# Nanobody design against a Conexibacter XRE-family transcriptional regulator

Target sequence: MFVSNGRTPPSPLARTIRQLRRDRELSQEALANAAGVHPKHLSEIERGNKDPRASTVARLADALGVSIGELYGQPGGDEPGASG

Starting nanobody: QLQLVESGGGLVQAGGSMRLSCAASGTRYVARMGWHRQAPGKQRELVARISANTIEYDDSVKGRFTISRDNTKNTVYLQMNSLKVEDTAVYYCAAEVVYPDSSPGGFLSYWGQGTQVTVSS

Structure prediction before any mutation:
Amino acid sequence: MFVSNGRTPPSPLARTIRQLRRDRELSQEALANAAGVHPKHLSEIERGNKDPRASTVARLADALGVSIGELYGQPGGDEPGASG
Amino acid sequence: QLQLVESGGGLVQAGGSMRLSCAASGTRYVARMGWHRQAPGKQRELVARISANTIEYDDSVKGRFTISRDNTKNTVYLQMNSLKVEDTAVYYCAAEVVYPDSSPGGFLSYWGQGTQVTVSS
């Protein structure tokens, strides 16, 4: 991924976050507030203008009700506390 | 419009085990689910909460209680082992959703009707 003037092509992560948000009929503001992220920051993440920190990704995943792996295109095979 | 149906409560001897379940219906998705409990004269307190990526337990139940969630359903389970008299309470299932239009502050909480768990010595 390249960052230039704060405008880069949307990454797979950015597209997945946007698609899941839209599927749940959430505004950017609603998702951002639930994840503890400023709405402008979420907008920049979805546009591919910012690379989110791992902690931000985890909070977005929790608010969307998906695993972190699902945001990166993995099937939802891993769950918290499911490791043996 | 989310309904929670709890089951599995009742009377059990100290040292025993019990499993609670809670099924959510009527909404598209649930971000977090969990169990709270309220003993007589006390505040309702978190027991356990599960999201897709985290599990959280109150310190008083760690190592004795296990929360789990069905992968394809909005159903959560609480396995309670090594029960103590102080675990006696009404246990409430809770589900949290991100509400699309009316709460910029994040989550709406929905509550079940509660199920009594009584641990006798």

The site on the regulator comprised two stretches of helix and loop, R24 to A34 and A58 to I68, both mixing charged and nonpolar side chains. Numbering is sequential along each chain, with no antibody scheme, and every swap was in the binder. All structures and outcomes came from computation, and none was measured in the laboratory.

## The binder's CDR loops

Round 1 swapped P to Y at position 100 in CDR3. The starting design had no reliable pose, so the proline had no known partners. Computed binding went down. The variant could not be placed reliably either, leaving the drop unexplained.

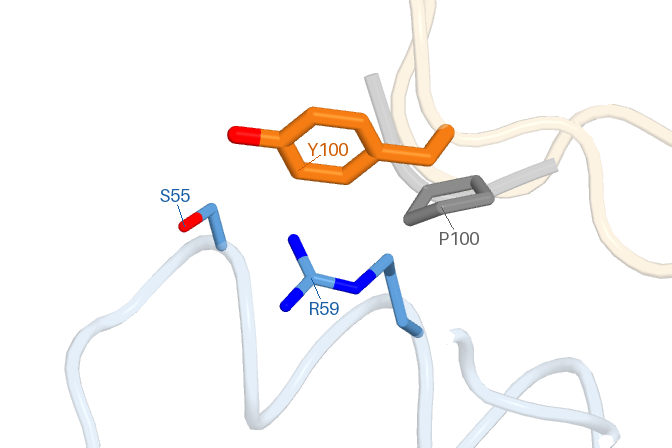
P to Y at position 100 near target S55 and R59, with the old binder laid onto the new pose, the old side chain gray, the new one orange and target residues blue. The close-ups each come from a single predicted structure, whose polar contacts are dashed; some don't hold up in repeat predictions, and the text doesn't count them.

Round 2 paired S to A at position 51 with G to D at position 105, again without known contacts. The pair was computed to be unfavorable, and the pose stayed uncertain.

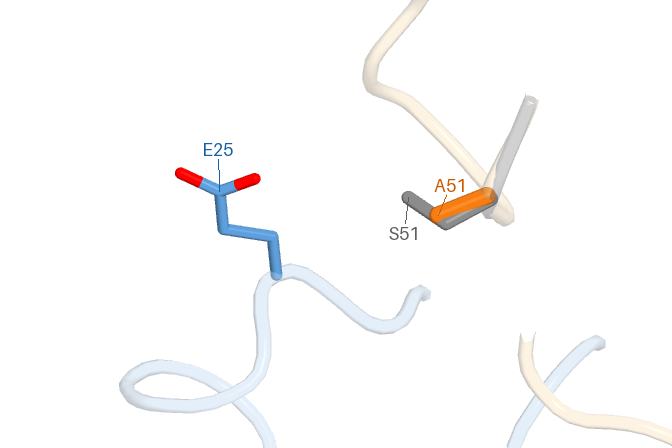
S to A at position 51 near target E25, with the old binder laid onto the new pose.

Round 3 changed R to N at position 28, A to Q at 52, V to W at 98 and P to N at 104. Computed binding fell, with no dependable contacts to say why.

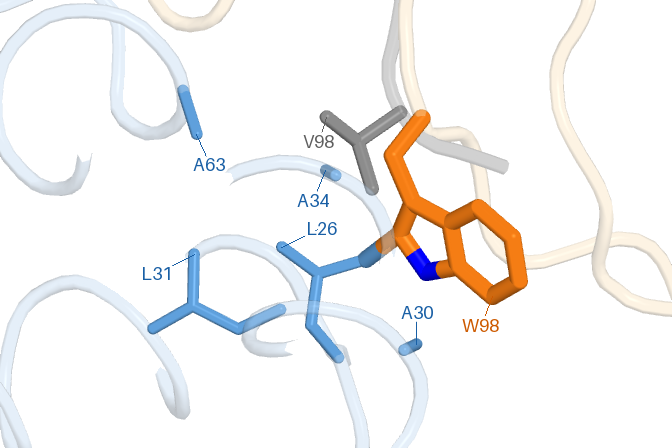
V to W at position 98, with target L26, A30, A34 and A63.

Round 4, still on the starting design, swapped A to P at position 52 in CDR2. Computed binding went up, and this variant became the incumbent. It had a credible pose, with P52 resting against target D62, G65 and V66. Proline restricts the backbone and may have held CDR2 in a shape suited to that surface.

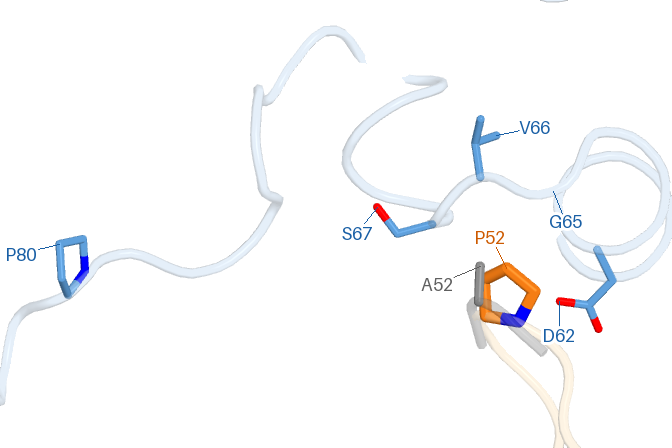
A to P at position 52, with target D62, G65 and V66.

## Around target D62 and R24

Round 5 combined N to H at position 53 with P to Y at position 100. N53 had hydrogen-bonded to target D62 through both backbone and side chain, bonded to the backbone of target V66 and I68, and lain against target D62, S67 and I68. P100 had only grazed target E25 to S27 and A30. Computed binding dropped sharply, and the pose became uncertain. A histidine ring probably could not reproduce the amide's bonds, although the tyrosine had also been unfavorable alone.

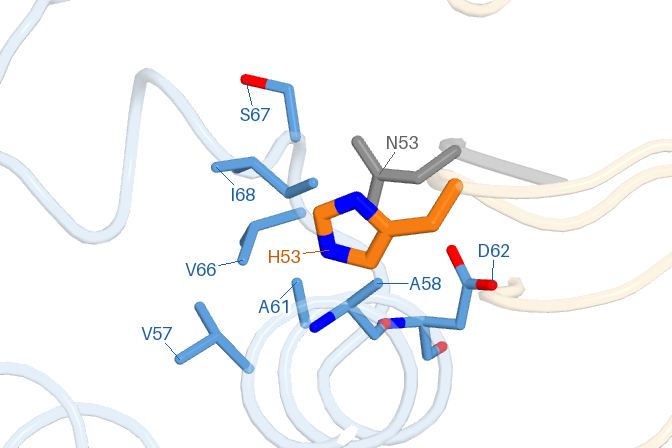
N to H at position 53, overlaid on the earlier pose beside target D62, V66 and I68.

Round 6 swapped Y to N at position 29 and T to N at position 54. Y29 had leaned on target R24, and T54 had hydrogen-bonded to target D62. The swaps were computed to be unfavorable. No trustworthy pose remained to show which contact mattered.

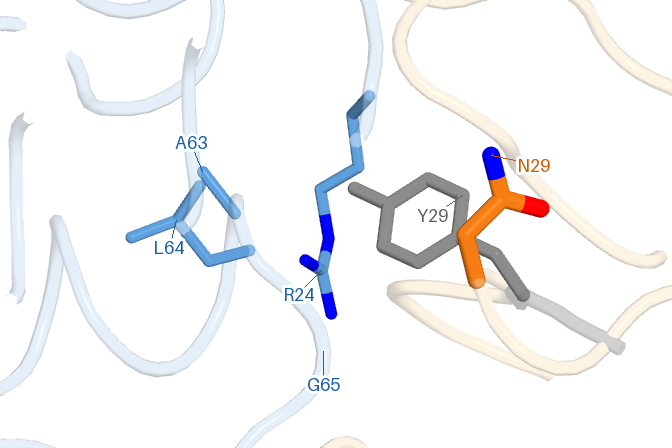
Y to N at position 29, with target R24, A63 and L64.

## CDR3 along target E25 to A34

Round 7 changed Y to P at position 99 and S to P at position 102. Y99 had brushed target L26 and A30, and S102 had brushed target E29 and N33. Computed binding rose substantially, and both prolines were carried forward. P99 remained peripheral, P102 settled against target E29 and A30, and the backbone of P100 gained a hydrogen bond to target S27. A stiffer CDR3 plausibly fitted this helix better, though neither proline was tested alone.

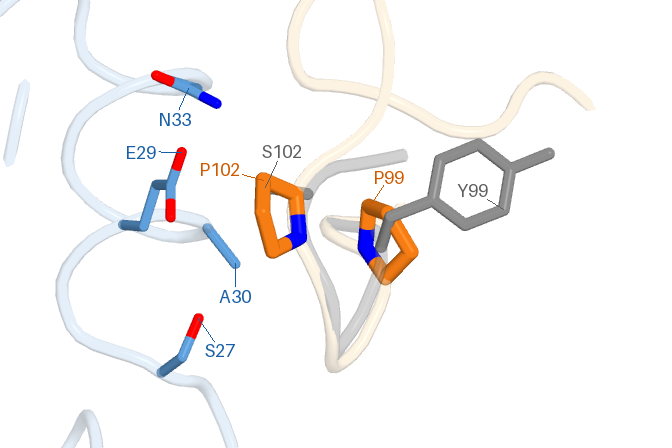
S to P at position 102 and Y to P at position 99, with target S27, E29, A30 and N33.

Round 8 swapped Y to T at position 29, A to S at 31, S to A at 51 and P to R at 100. Y29 had contacted target R24 and L64 and bonded to the backbone of target A63. A31 had sat against target A63 and S51 against target D62, while the P100 backbone had bonded to target S27.

The set was computed to be favorable and became the incumbent. R100 formed a salt bridge with target E25, S31 added a hydrogen bond to the target A63 backbone, and A51 stayed against target D62. The new polar contacts may have outweighed the lost bonds and the much lighter touch of T29, but no single swap could be credited.

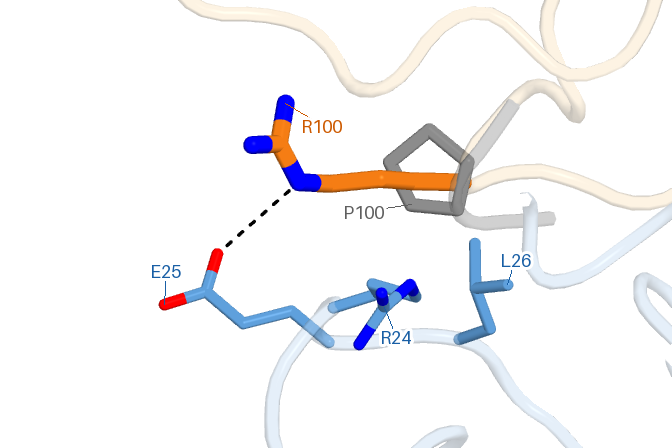
P to R at position 100, with target R24, E25 and L26.

Round 9 changed V to L at position 30, P to L at 102, S to G at 103 and G to K at 106. P102 had rested on target E29 and A30, and the S103 backbone had bonded to target N33. V30 had skimmed target G65, as G106 had target A30, N33 and A34. Computed binding went down steeply, leaving no reliable pose. Losing a proline beside a new glycine may have loosened CDR3.

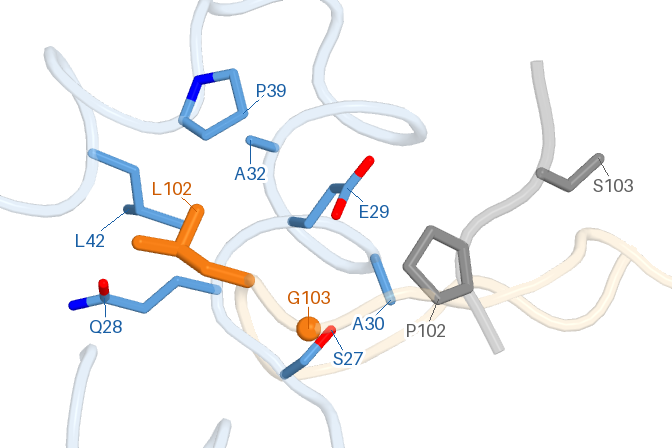
P to L at position 102 and S to G at position 103, overlaid on the earlier pose near target E29 and A30.

## Contacts with both target helices

Round 10 swapped T to S at position 54 and F to D at position 107. T54 had bonded to target D62, and F107 had covered target A34. The pair was computed to be strongly unfavorable. S54 kept its bond, but D107 scarcely reached target A34, and binder S31 and S103 lost their hydrogen bonds. Trading an aromatic ring for a charge beside a nonpolar residue seemed the likelier cause, though it was not isolated.

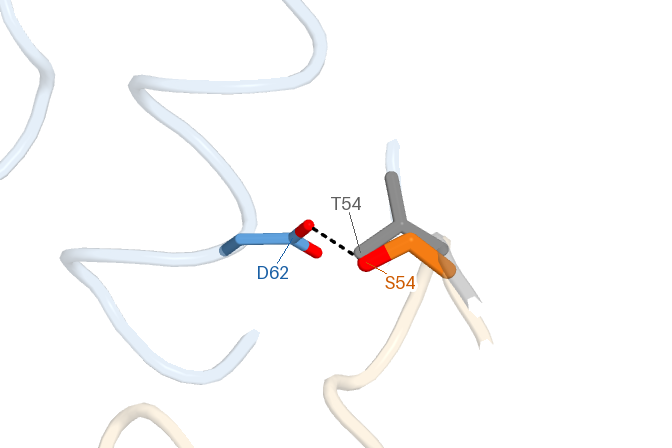
T to S at position 54, with target D62.

Round 11 combined N to W at position 53 with P to M at position 102. N53 had bonded to target D62, V66 and I68, and P102 had met target E29 and A30. Computed binding fell far below the incumbent's, and the binder could not be placed with confidence. Tryptophan was probably a poor fit for the asparagine's polar niche, and methionine may have relaxed CDR3.

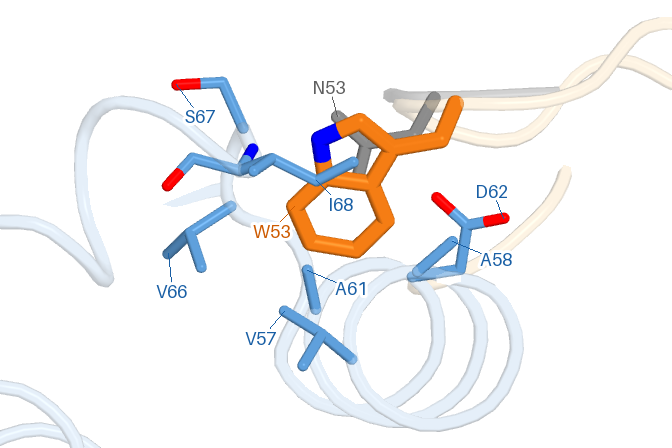
N to W at position 53, overlaid on the earlier pose beside target D62, V66 and I68.

Round 12 changed S to L at position 31 and T to V at position 54, residues that had hydrogen-bonded to target A63 and D62, respectively. Computed binding went down heavily, with no dependable pose. Both swaps removed a hydroxyl, which suggested that at least one of those bonds mattered, although leucine's bulk could also have interfered.

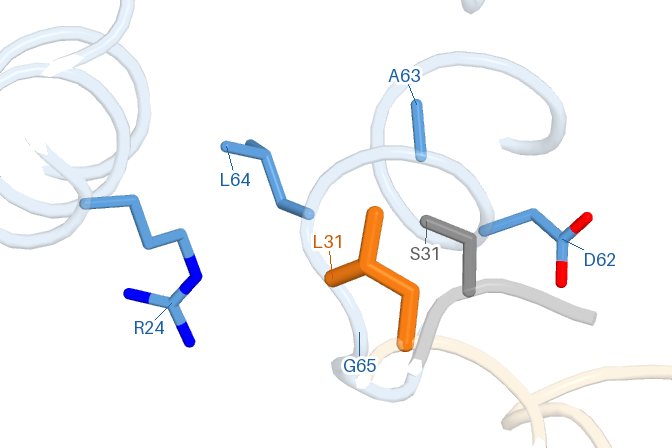
S to L at position 31, with target D62, A63 and L64.

Round 13 swapped S to V at position 103, whose backbone had bonded to target N33. Computed binding was essentially unchanged, and the incumbent kept its serine. V103 made only glancing contact with target N33, while R100 gained packing against target E25. The bond appeared dispensable, or its loss was offset.

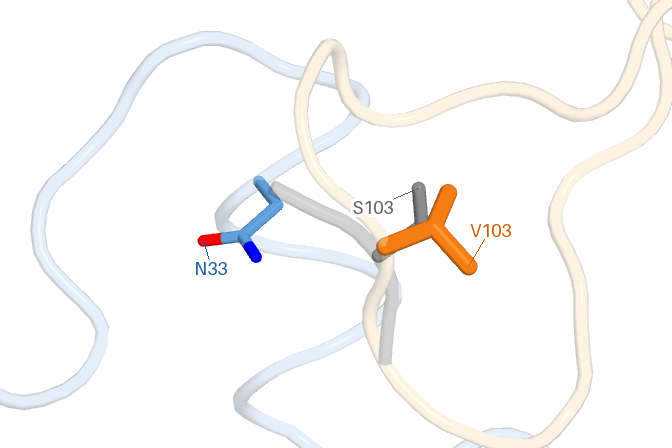
S to V at position 103, with target N33.

## The target's G65 loop and E25 edge

Round 14 paired P to N at position 52 with P to V at position 102. P52 had lain against target D62, G65 and V66, and P102 against target E29 and A30. The result was computed to be unfavorable. N52 made a backbone hydrogen bond to target D62 but packed only against target V66, V102 retained only target E29, and S103 lost its bond. The new bond apparently did not repay the lost contacts and rigidity.

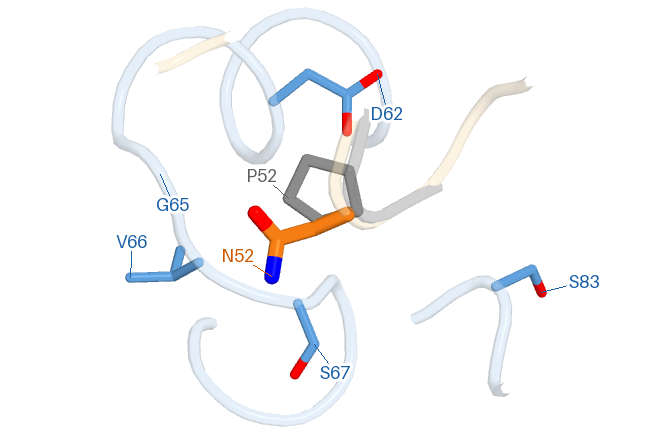
P to N at position 52, with target D62, G65 and V66.

Round 15 swapped V to I at position 30, A to G at 51, P to A at 52 and P to S at 102. V30 had grazed target G65, A51 had touched target D62, and the prolines had packed as before. Computed binding declined sharply, and the pose was unresolved. Three swaps increased backbone freedom, possibly unsettling CDR2 and CDR3 together.

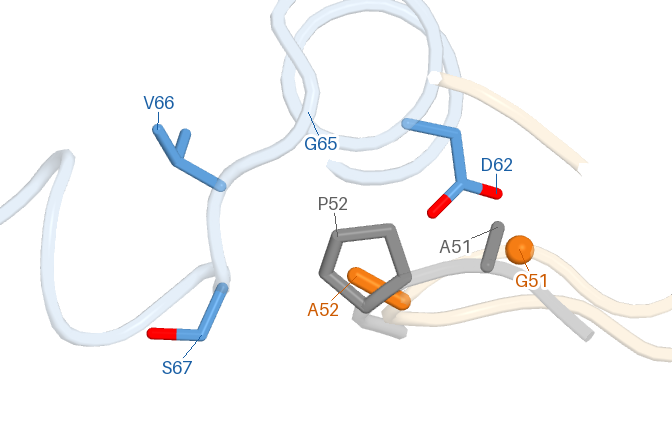
P to A at position 52 and A to G at position 51, with target D62, G65 and V66.

Round 16 changed S to T at position 31, P to A at 52, N to G at 53 and T to S at 54. S31 had bonded to target A63, and the other three had all engaged target D62. The combination was computed to be highly unfavorable and gave no credible pose. Removing the N53 side chain was a plausible cause, inseparable here from the other swaps.

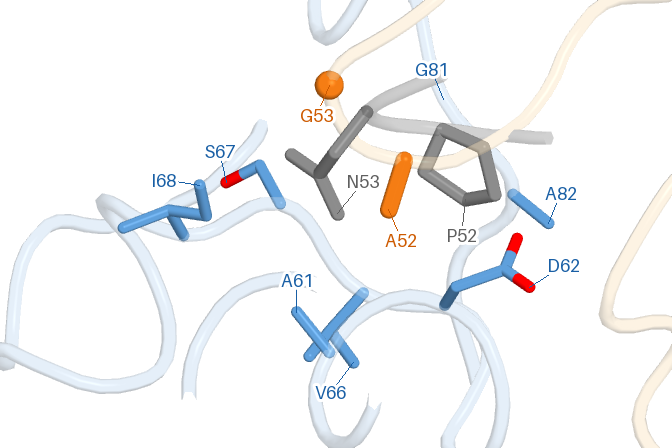
N to G at position 53 and P to A at position 52, with target D62, V66 and I68.

Round 17 swapped P to L at position 52, P to N at 99, R to S at 100 and G to A at 106. P52 had fitted against target D62, G65 and V66, R100 had paired with target E25, and P99 and G106 had made faint contacts around target A30. Computed binding went down by a wide margin. L52 bonded through its backbone to target D62 and met target V66 and S67, while A106 reached target N33. However, the salt bridge vanished, S31 left target A63, and V98 lost its packing against target A30. These scattered losses suggested a shift in the overall fit.

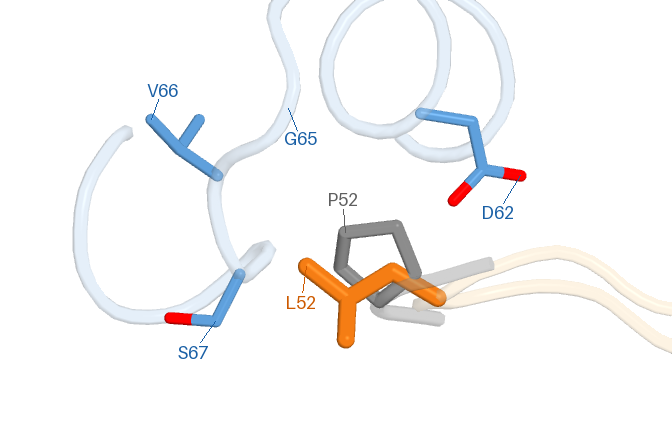
P to L at position 52, with target D62, V66 and S67.

Round 18 combined S to D at position 31 with R to K at position 100. S31 had bonded to the target A63 backbone, and R100 had bridged to target E25. Computed binding fell steeply, and no reliable pose emerged. Lysine kept the positive charge, so an aspartate near target D62 was the more suspect change, although arginine's geometry may also have mattered.

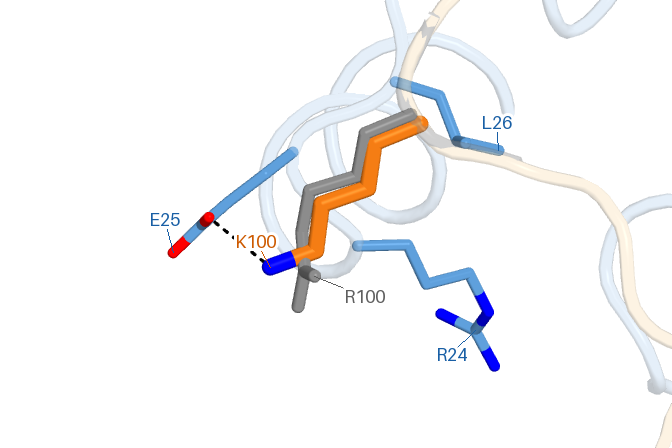
R to K at position 100, with target R24, E25 and L26.

## The whole interface

The best design came from round 8 and carried T29, S31, A51, P52, P99, R100 and P102. Its computed binding was far above that of the start, with moderate confidence in the predicted interface.

Final nanobody: QLQLVESGGGLVQAGGSMRLSCAASGTRTVSRMGWHRQAPGKQRELVARIAPNTIEYDDSVKGRFTISRDNTKNTVYLQMNSLKVEDTAVYYCAAEVVPRDPSPGGFLSYWGQGTQVTVSS

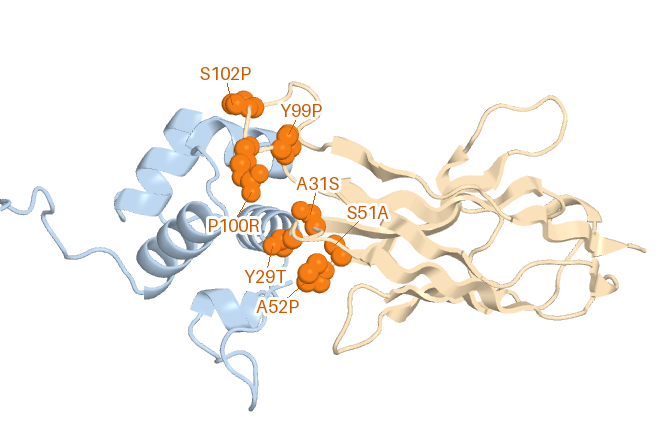
The whole final complex, with the target pale blue, the binder pale orange and side chains that differ from the start as orange spheres.

The predictions favored a compact CDR2 around target D62: a small residue at binder position 51, proline at 52, an asparagine at 53 that also reached the backbone of target V66 and I68, and a hydroxyl at 54. In CDR1, they favored a small hydrogen-bond donor at 31 facing target A63. In CDR3, they favored prolines at 99 and 102, arginine at 100 opposite target E25, and nonpolar packing, with V98 on target L26, A30, A34 and A63 and F107 on target A34. Position 103 accepted serine or valine.

The predictions disfavored designs that replaced the prolines at 52, 99 or 102, put an aromatic residue or glycine at 53, added bulk or charge at 31, or placed an acid at 107. Most of these preferences rested on grouped swaps, and proline at 52 was the only gain shown in isolation.